# Nanobody design review: a Citricoccus cytoplasmic protein

The target is a cytoplasmic protein from Citricoccus, possibly a single domain of it.

Target sequence: MSQDPTETDGDLYATIFENEKVRVLEYRDTPGTRTHKHHHGDSLMVTLSDFQREITVAGSTRPVPLAANQVQWLPAQDHVGHNVGTTDTHVLFVELK

Starting nanobody, numbered sequentially along the chain: QVQLVESGGGLVQAGGSLRLSCAASGRISSKGFMGWFRQAPGKEREFVAAILWSSGSAYYADSVKGRFTISRDNAKNTVYLQMNSLKPEDTAVYYCAAIENKIGSDVFDRDYYWGQGTQVTVSS

Co-folded model of the target and the binder:
Amino acid sequence: MSQDPTETDGDLYATIFENEKVRVLEYRDTPGTRTHKHHHGDSLMVTLSDFQREITVAGSTRPVPLAANQVQWLPAQDHVGHNVGTTDTHVLFVELK
Amino acid sequence: QVQLVESGGGLVQAGGSLRLSCAASGRISSKGFMGWFRQAPGKEREFVAAILWSSGSAYYADSVKGRFTISRDNAKNTVYLQMNSLKPEDTAVYYCAAIENKIGSDVFDRDYYWGQGTQVTVSS
Repeated sequence: MSQDPTETDGDLYATIFENEKVRVLEYRDTPGTRTHKHHHGDSLMVTLSDFQREITVAGSTRPVPLAANQVQWLPAQDHVGHNVGTTDTHVLFVELK
Repeated sequence: QVQLVESGGGLVQAGGSLRLSCAASGRISSKGFMGWFRQAPGKEREFVAAILWSSGSAYYADSVKGRFTISRDNAKNTVYLQMNSLKPEDTAVYYCAAIENKIGSDVFDRDYYWGQGTQVTVSS
């Protein structure tokens, strides 16, 4: 299994809630930040800032611009994230167990 | 549901400037983006710039940062691309896009609405 984001990028990902049903990670970065490759389980992604990111999955890079206060499904995947915008990324991941 | 009409393309000498306009008919979500993509002959369509409709926050491809400026006029339902210091490499068909989230879809599944494109040719 690919590594957990709190292990690969623990300076960017913090666990802010966890019980038997869910784990909530808070992610924060600044323009130019690039993560290590890490694994997300199935989750709801809740945006708390406007941002422009590039996400790389299996060598394929896609732009992901999102407004704040959006809820999006993130299917389980291994990826690298890269903040290519001019604003900080601030996101919650509500992971389903 | 959104129709986009670009204008302002043309022929310009290297180092010159050009301003593209894109008028939208129909609703643009406050959480949506409008932007510009371009496609040169024999290449894939590539991102140029986008603007968040509500706040005016702008995002640019590295190849155009510092030379191109995206702006919008909410009252006219129009987005603009000011292109300065143009290079022959900027020659392409420029497409206006409206980018909307789909409710109930994953983060990668976005609706794109495209204009018909406007030619920009930069001569040396």

The structures and binding effects described here, however plausible, are computed rather than measured.

## 1. S55I+Y59S

Bearing the S55I+Y59S mutations, the binder is predicted to bind less strongly than the starting design, which remains the incumbent. In the incumbent's CDR2, S55 grazes target D50, while Y59 lies against target F51, Q52 and G85. The mutant has no reliable pose, but removing a broad ring and placing a hydrocarbon near a carboxylate could both be costly.

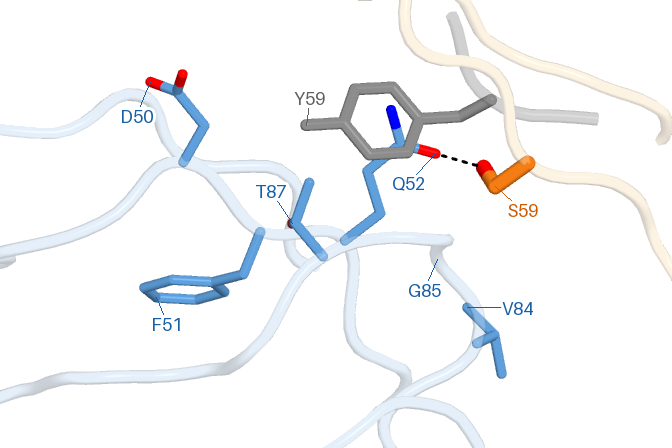
Y59S near target D50, F51, Q52 and G85, with the old side chain gray, the new one orange and the target's residues blue. Only one of the repeated predictions is pictured each time, with dashes for its possible hydrogen bonds; the description keeps to bonds found in a majority of the models.

## 2. Y59H+V107H

Consider Y59H+V107H, which tends to worsen predicted binding and is dropped. Besides shrinking the binder's ring at 59, it alters V107 in CDR3, which rests against target M45 and Q72 and pairs backbone to backbone with target W73. A larger, polar histidine may fit that spot poorly, though the mutant's placement is too uncertain to tell.

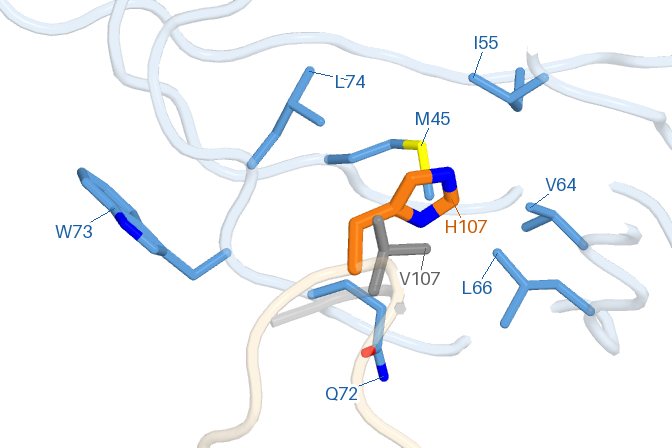
V107H among target M45, V64, Q72 and W73.

## 3. L52F+Y59V+N101R

Predicted binding strength for L52F+Y59V+N101R seems lower than for the incumbent, which stays. Binder L52 sits against target D50 and A67, and binder N101 hydrogen-bonds to target Q70. Both grow larger while position 59 loses its ring. Crowding or lost surface could be responsible, but no dependable pose emerges.

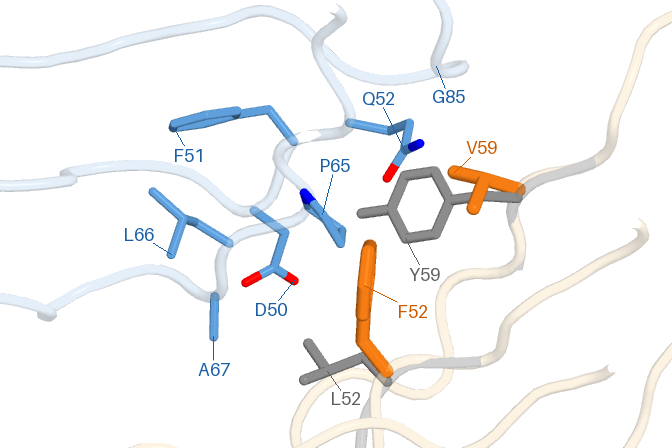
Y59V and L52F, laid onto the incumbent's pose, near target D50, F51, Q52 and A67.

## 4. D106N+R110P

D106N+R110P probably leaves the binder binding about as tightly in the model, and is not adopted. In CDR3, N106 meets target W73 and P75 just as the aspartate did. P110 gives up the arginine's hydrogen bond to the backbone of target P65 and makes no lasting contact. Elsewhere, binder F47 reaches target P63, binder N101 target Q72, and binder F108 target L74. These gains may offset the lost bond, or the bond may be worth little.

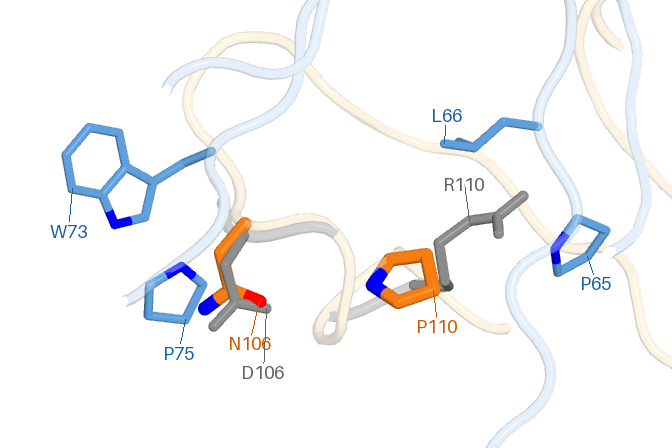
D106N and R110P with target P65, L66, W73 and P75.

## 5. F33L+L52R

With F33L+L52R, the binder is expected to bind less strongly, so the incumbent stands. F33 in CDR1 covers target P65 and L66, and leucine offers no flat ring to lay over the proline. Arginine at binder 52 might seem suited to nearby target D50, but it replaces a compact nonpolar contact with target A67. The mutant cannot be placed reliably, leaving the cause open.

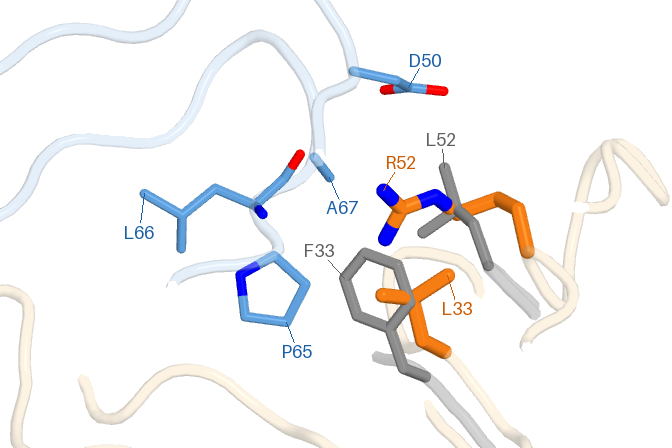
L52R and F33L near target D50, P65, L66 and A67.

## 6. Y59W+N101H+R110L

Consider Y59W+N101H+R110L, which greatly improves predicted binding and becomes the incumbent. Binder W59 rests on target Q52, without the tyrosine's contacts to F51 and G85. Binder H101 trades a hydrogen bond with target Q70 for one with the P65 backbone, and also nestles against target L66 and Q72. Binder L110 replaces the arginine's bond to that backbone with nonpolar contact on the proline. Binder S57 also gains a hydrogen bond to target D50, and binder V107 reaches target V64.

Fuller coverage of the target's largely nonpolar V64–L66 strand is a plausible explanation, although no single mutation can take the credit.

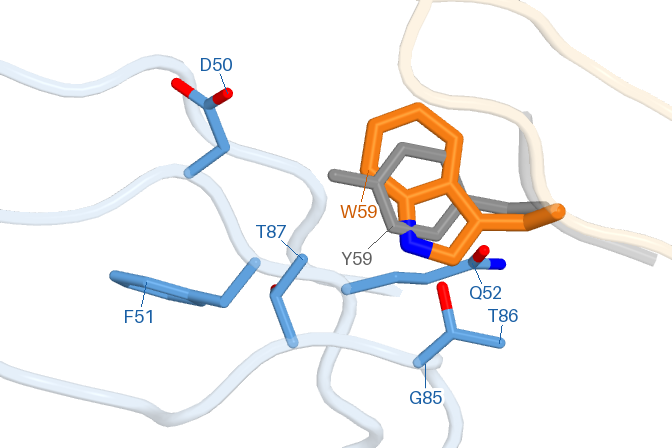
Y59W beside target F51, Q52 and G85.

## 7. F33V+A58L+V107L

Modelled binding for F33V+A58L+V107L seems far weaker than for the incumbent, and the mutant is discarded without a trustworthy pose. It removes the binder's ring from target P65 and L66 and enlarges binder A58, which only brushes target T86. It also lengthens binder V107, now seated among target M45, V64 and Q72. Leucine is still nonpolar, so any harm there may come from shape or from valine's greater preference for a strand backbone.

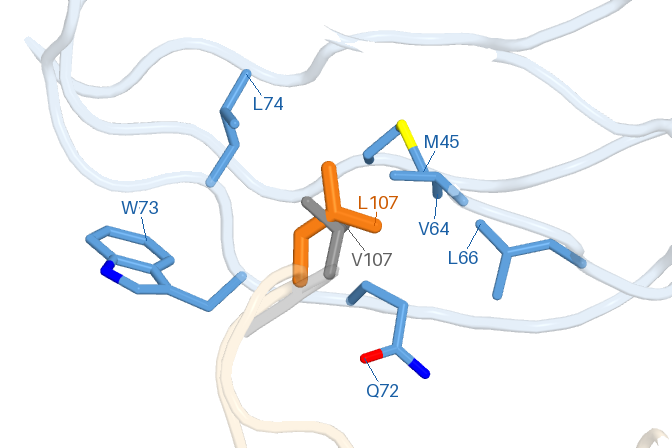
V107L among target M45, V64, Q72 and W73.

## 8. H101N+S105W+V107H

H101N+S105W+V107H probably leaves the binder binding far less tightly, by prediction, and is set aside. Reverting binder 101 removes the ring that meets target P65, L66 and Q72. Binder S105 and V107 both form backbone hydrogen bonds with target W73, and bulky replacements could disturb that pairing. The mutant has no settled pose in which to check this.

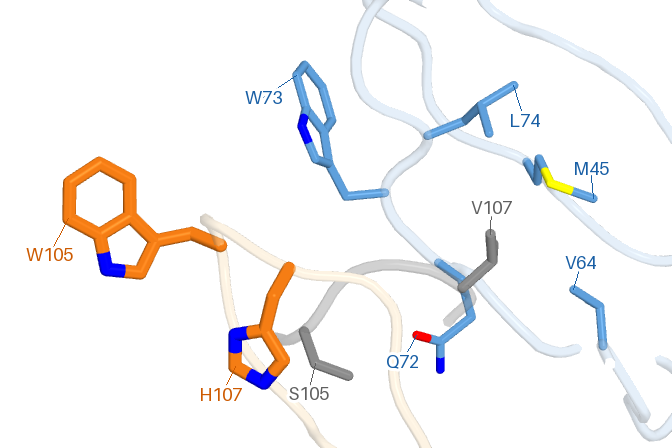
V107H and S105W, laid onto the incumbent's pose, near target M45, Q72 and W73.

## 9. S55R+S105R

Bearing S55R+S105R, the binder is predicted to bind more strongly, and this mutant becomes the incumbent. Where serine only grazed target D50, binder R55 forms a salt bridge, while binder S57 loses its hydrogen bond to that aspartate. Binder R105 gives up the backbone bond with target W73 and merely skims Q72 and W73. Binder F108 adds contact with target L74. The charge pair is the likeliest source of the gain, though it is not tested alone.

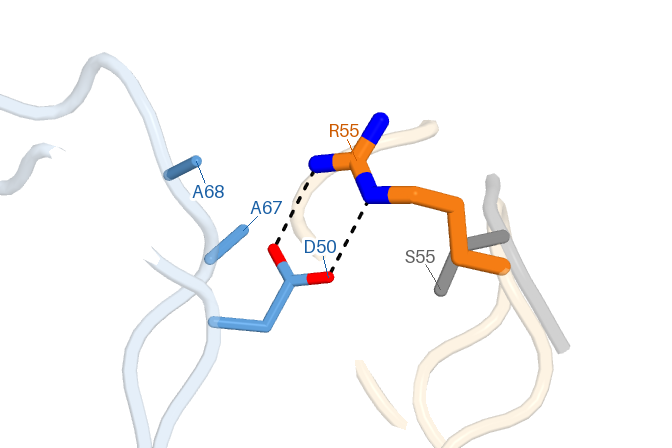
S55R near target D50, A67 and A68.

## 10. F33I+R105N

Consider F33I+R105N, which tends to weaken modelled binding and is not kept. Binder I33 holds on to target P65 but loses the phenylalanine's contact with L66. Binder N105 stays as peripheral to target Q72 and W73 as the arginine was. The visible loss is at 33, consistent with the leucine and valine mutants there, though the removed charge at 105 may also matter.

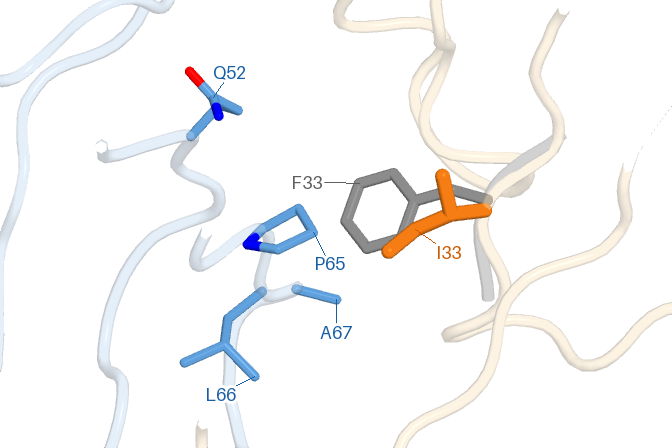
F33I near target Q52, P65 and L66.

## 11. S29D+F33H+A58T

Computed binding strength for S29D+F33H+A58T seems higher than for the incumbent, which it replaces. Binder H33 keeps a ring on target P65, no longer meets L66 in this pose, and both touches and hydrogen-bonds to target Q52. Histidine may suit this mixed surface because it offers a flat face and a polar edge.

Binder 29 has no steady contact before or after, and T58 only adds target G85 to the alanine's light contacts with Q52 and T86. Binder W59 also reaches target P63. Position 33 gives the clearest explanation, without being isolated.

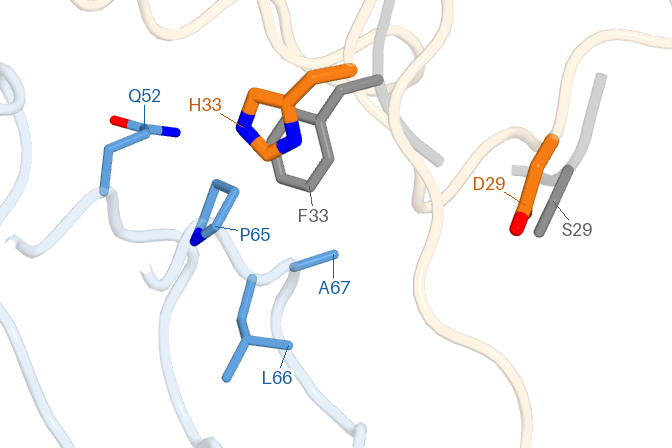
F33H and S29D, with target Q52, P65 and L66.

## 12. M34I+D106N

M34I+D106N probably leaves the binder binding more tightly in the model, and becomes the incumbent. The contacts do not explain why: binder 34 makes no steady target contact, and binder 106 lies against target W73 and P75 either way. Isoleucine might help support CDR1, or a neutral amide might suit those rings better. However, D106N brought no net gain alongside R110P.

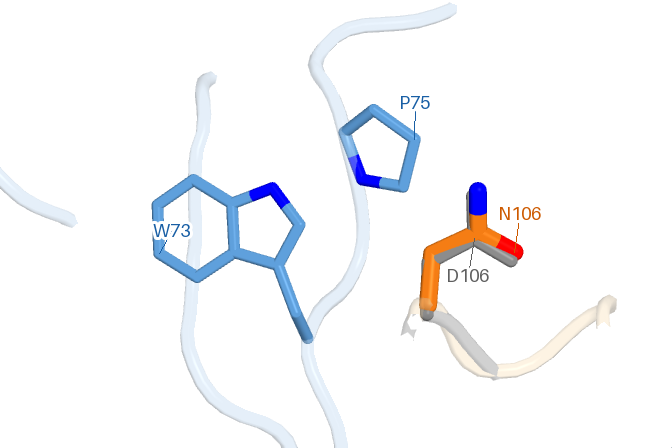
D106N against target W73 and P75.

## 13. H33F+R55S+N106D

Carrying the reversions H33F+R55S+N106D, the binder is expected to bind less strongly, so the incumbent holds. Binder H33 by now meets target Q52, P65 and L66; F33 keeps the latter two but loses the Q52 contact and hydrogen bond. Binder S55 exchanges the salt bridge with target D50 for a hydrogen bond, and D106 keeps the same neighbors as the asparagine.

Binder S57 shifts its bond from target Q52 to D50, while binder W59 and V107 lose target P63 and V64 respectively. The result supports H33, R55 and N106 as a group.

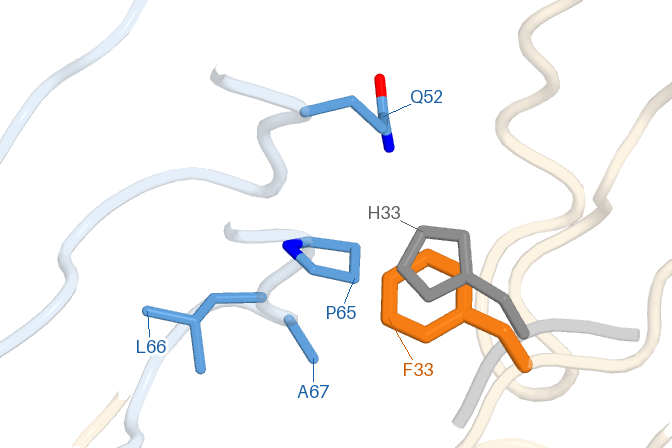
H33F near target Q52, P65 and L66.

## 14. K31Y+L52N+R105K

Consider K31Y+L52N+R105K, which sharply worsens predicted binding and is dropped. Binder Y31 lies against target A67, N69 and Q70 but lacks the lysine's hydrogen bond to the N69 backbone. Binder N52 only brushes target D50 and A67, where leucine sat firmly. Binder K105 remains marginal, and a new backbone bond from binder T58 to target T86 does not compensate. The losses at 31 and 52 are the likely causes.

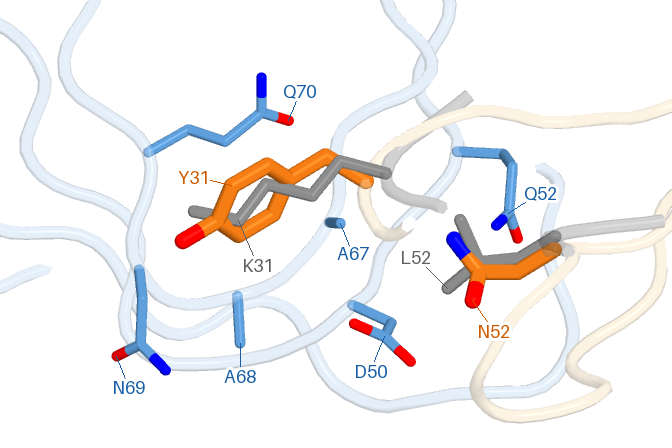
K31Y and L52N near target D50, A67, N69 and Q70.

## 15. R105L+V107T

Predicted binding for R105L+V107T seems far weaker than for the incumbent, which stays. Binder L105, like the arginine, hardly engages the target. Binder T107 loses the valine's contacts with target M45, V64 and Q72 and its backbone bond to W73, retaining only a light touch on W73 and L74. Threonine has nearly valine's shape, so a hydroxyl in a largely nonpolar seat is the main suspect. With the histidine and leucine mutants, this suggests that both size and polarity matter at 107.

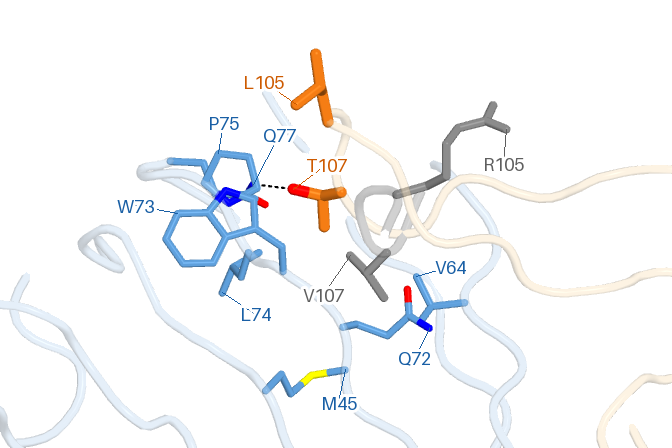
V107T and R105L near target M45, V64, Q72 and W73.

## 16. F108L+L110D

F108L+L110D probably leaves the binder binding far less tightly, as modelled, and is not retained. Binder F108 spans target I55, R62, V64, L74 and Q77, whereas leucine keeps only I55 and makes a backbone hydrogen bond to R62. Binder D110 abandons target P63 and P65, which offer a carboxylate no hydrogen-bond donor.

Binder V107 gains target L74, but binder H33 loosens against target Q52, binder S57 loses its bond to that residue, and binder R55 sits less closely against target D50. Weakening the nonpolar CDR3 contacts may unsettle the wider interface.

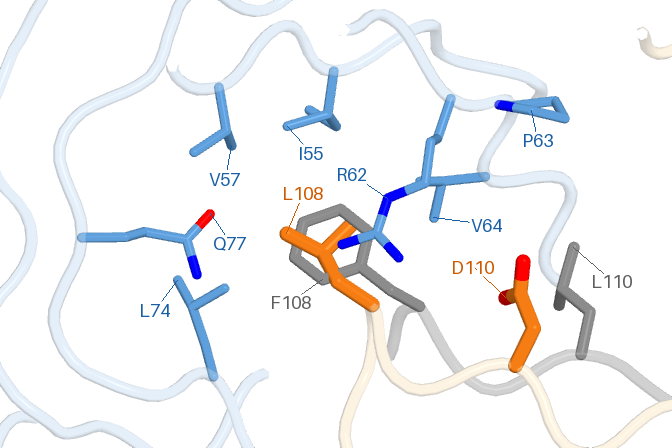
F108L and L110D near target I55, R62, P63, V64 and L74.

## 17. K31L+H101Q+N106M

Bearing K31L+H101Q+N106M, the binder is predicted to bind far less strongly, and the incumbent is unchanged. Leucine at binder 31 cannot make the lysine's side-chain hydrogen bond to target N69. Glutamine at binder 101 removes the ring from target P65, L66 and Q72, and methionine at binder 106 puts a longer chain beside target W73 and P75. With no credible pose, these costs cannot be separated.

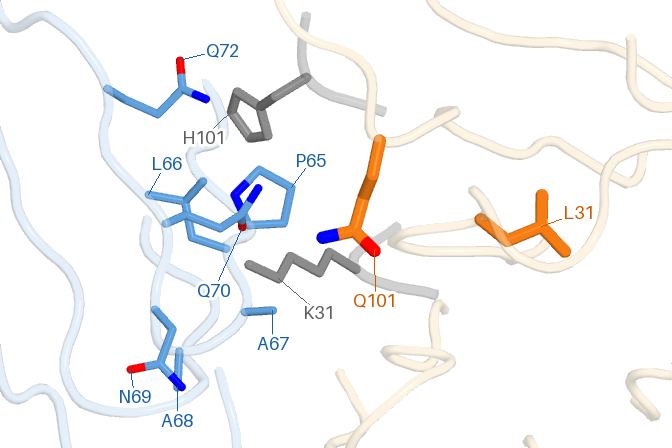
H101Q and K31L, laid onto the incumbent's pose, near target P65, L66, N69, Q70 and Q72.

## The resulting design and what the target wants

The best design is mutant 12, which carries S29D+F33H+M34I+S55R+A58T+Y59W+N101H+S105R+D106N+R110L. It is predicted to bind far more strongly than the start, through a confidently modelled interface.

Final sequence: QVQLVESGGGLVQAGGSLRLSCAASGRIDSKGHIGWFRQAPGKEREFVAAILWSRGSTWYADSVKGRFTISRDNAKNTVYLQMNSLKPEDTAVYYCAAIEHKIGRNVFDLDYYWGQGTQVTVSS

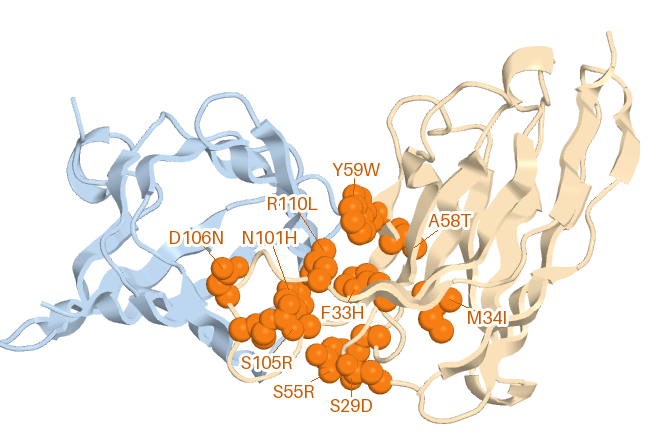
The whole final complex, with the target pale blue, the binder pale orange and the side chains that differ from the start as orange spheres.

The predictions favor a nonpolar CDR3 anchor: a compact V107 against target M45, V64 and Q72, backbone-paired with W73; an aromatic F108 reaching target I55, V64 and L74; and L110 over target P63 and P65. They also favor rings around target P65, supplied by binder H33, W59 and H101, and L52 against target D50 and A67.

The favored polar partners are binder R55 for target D50, binder H33 and S57 for target Q52, and binder K31 for the target's N69 backbone. Binder N106 lies on target W73 and P75, though its advantage over aspartate is uncertain. Binder positions 29, 34, 58 and 105 carry little or none of the final interface.

Because every mutant combines mutations, the cautions are inferences. The predictions argue against larger or polar residues at binder 107, aliphatic replacements at 33 or 108, smaller residues at 59, an acid at 110, and giving up K31, L52 or H101.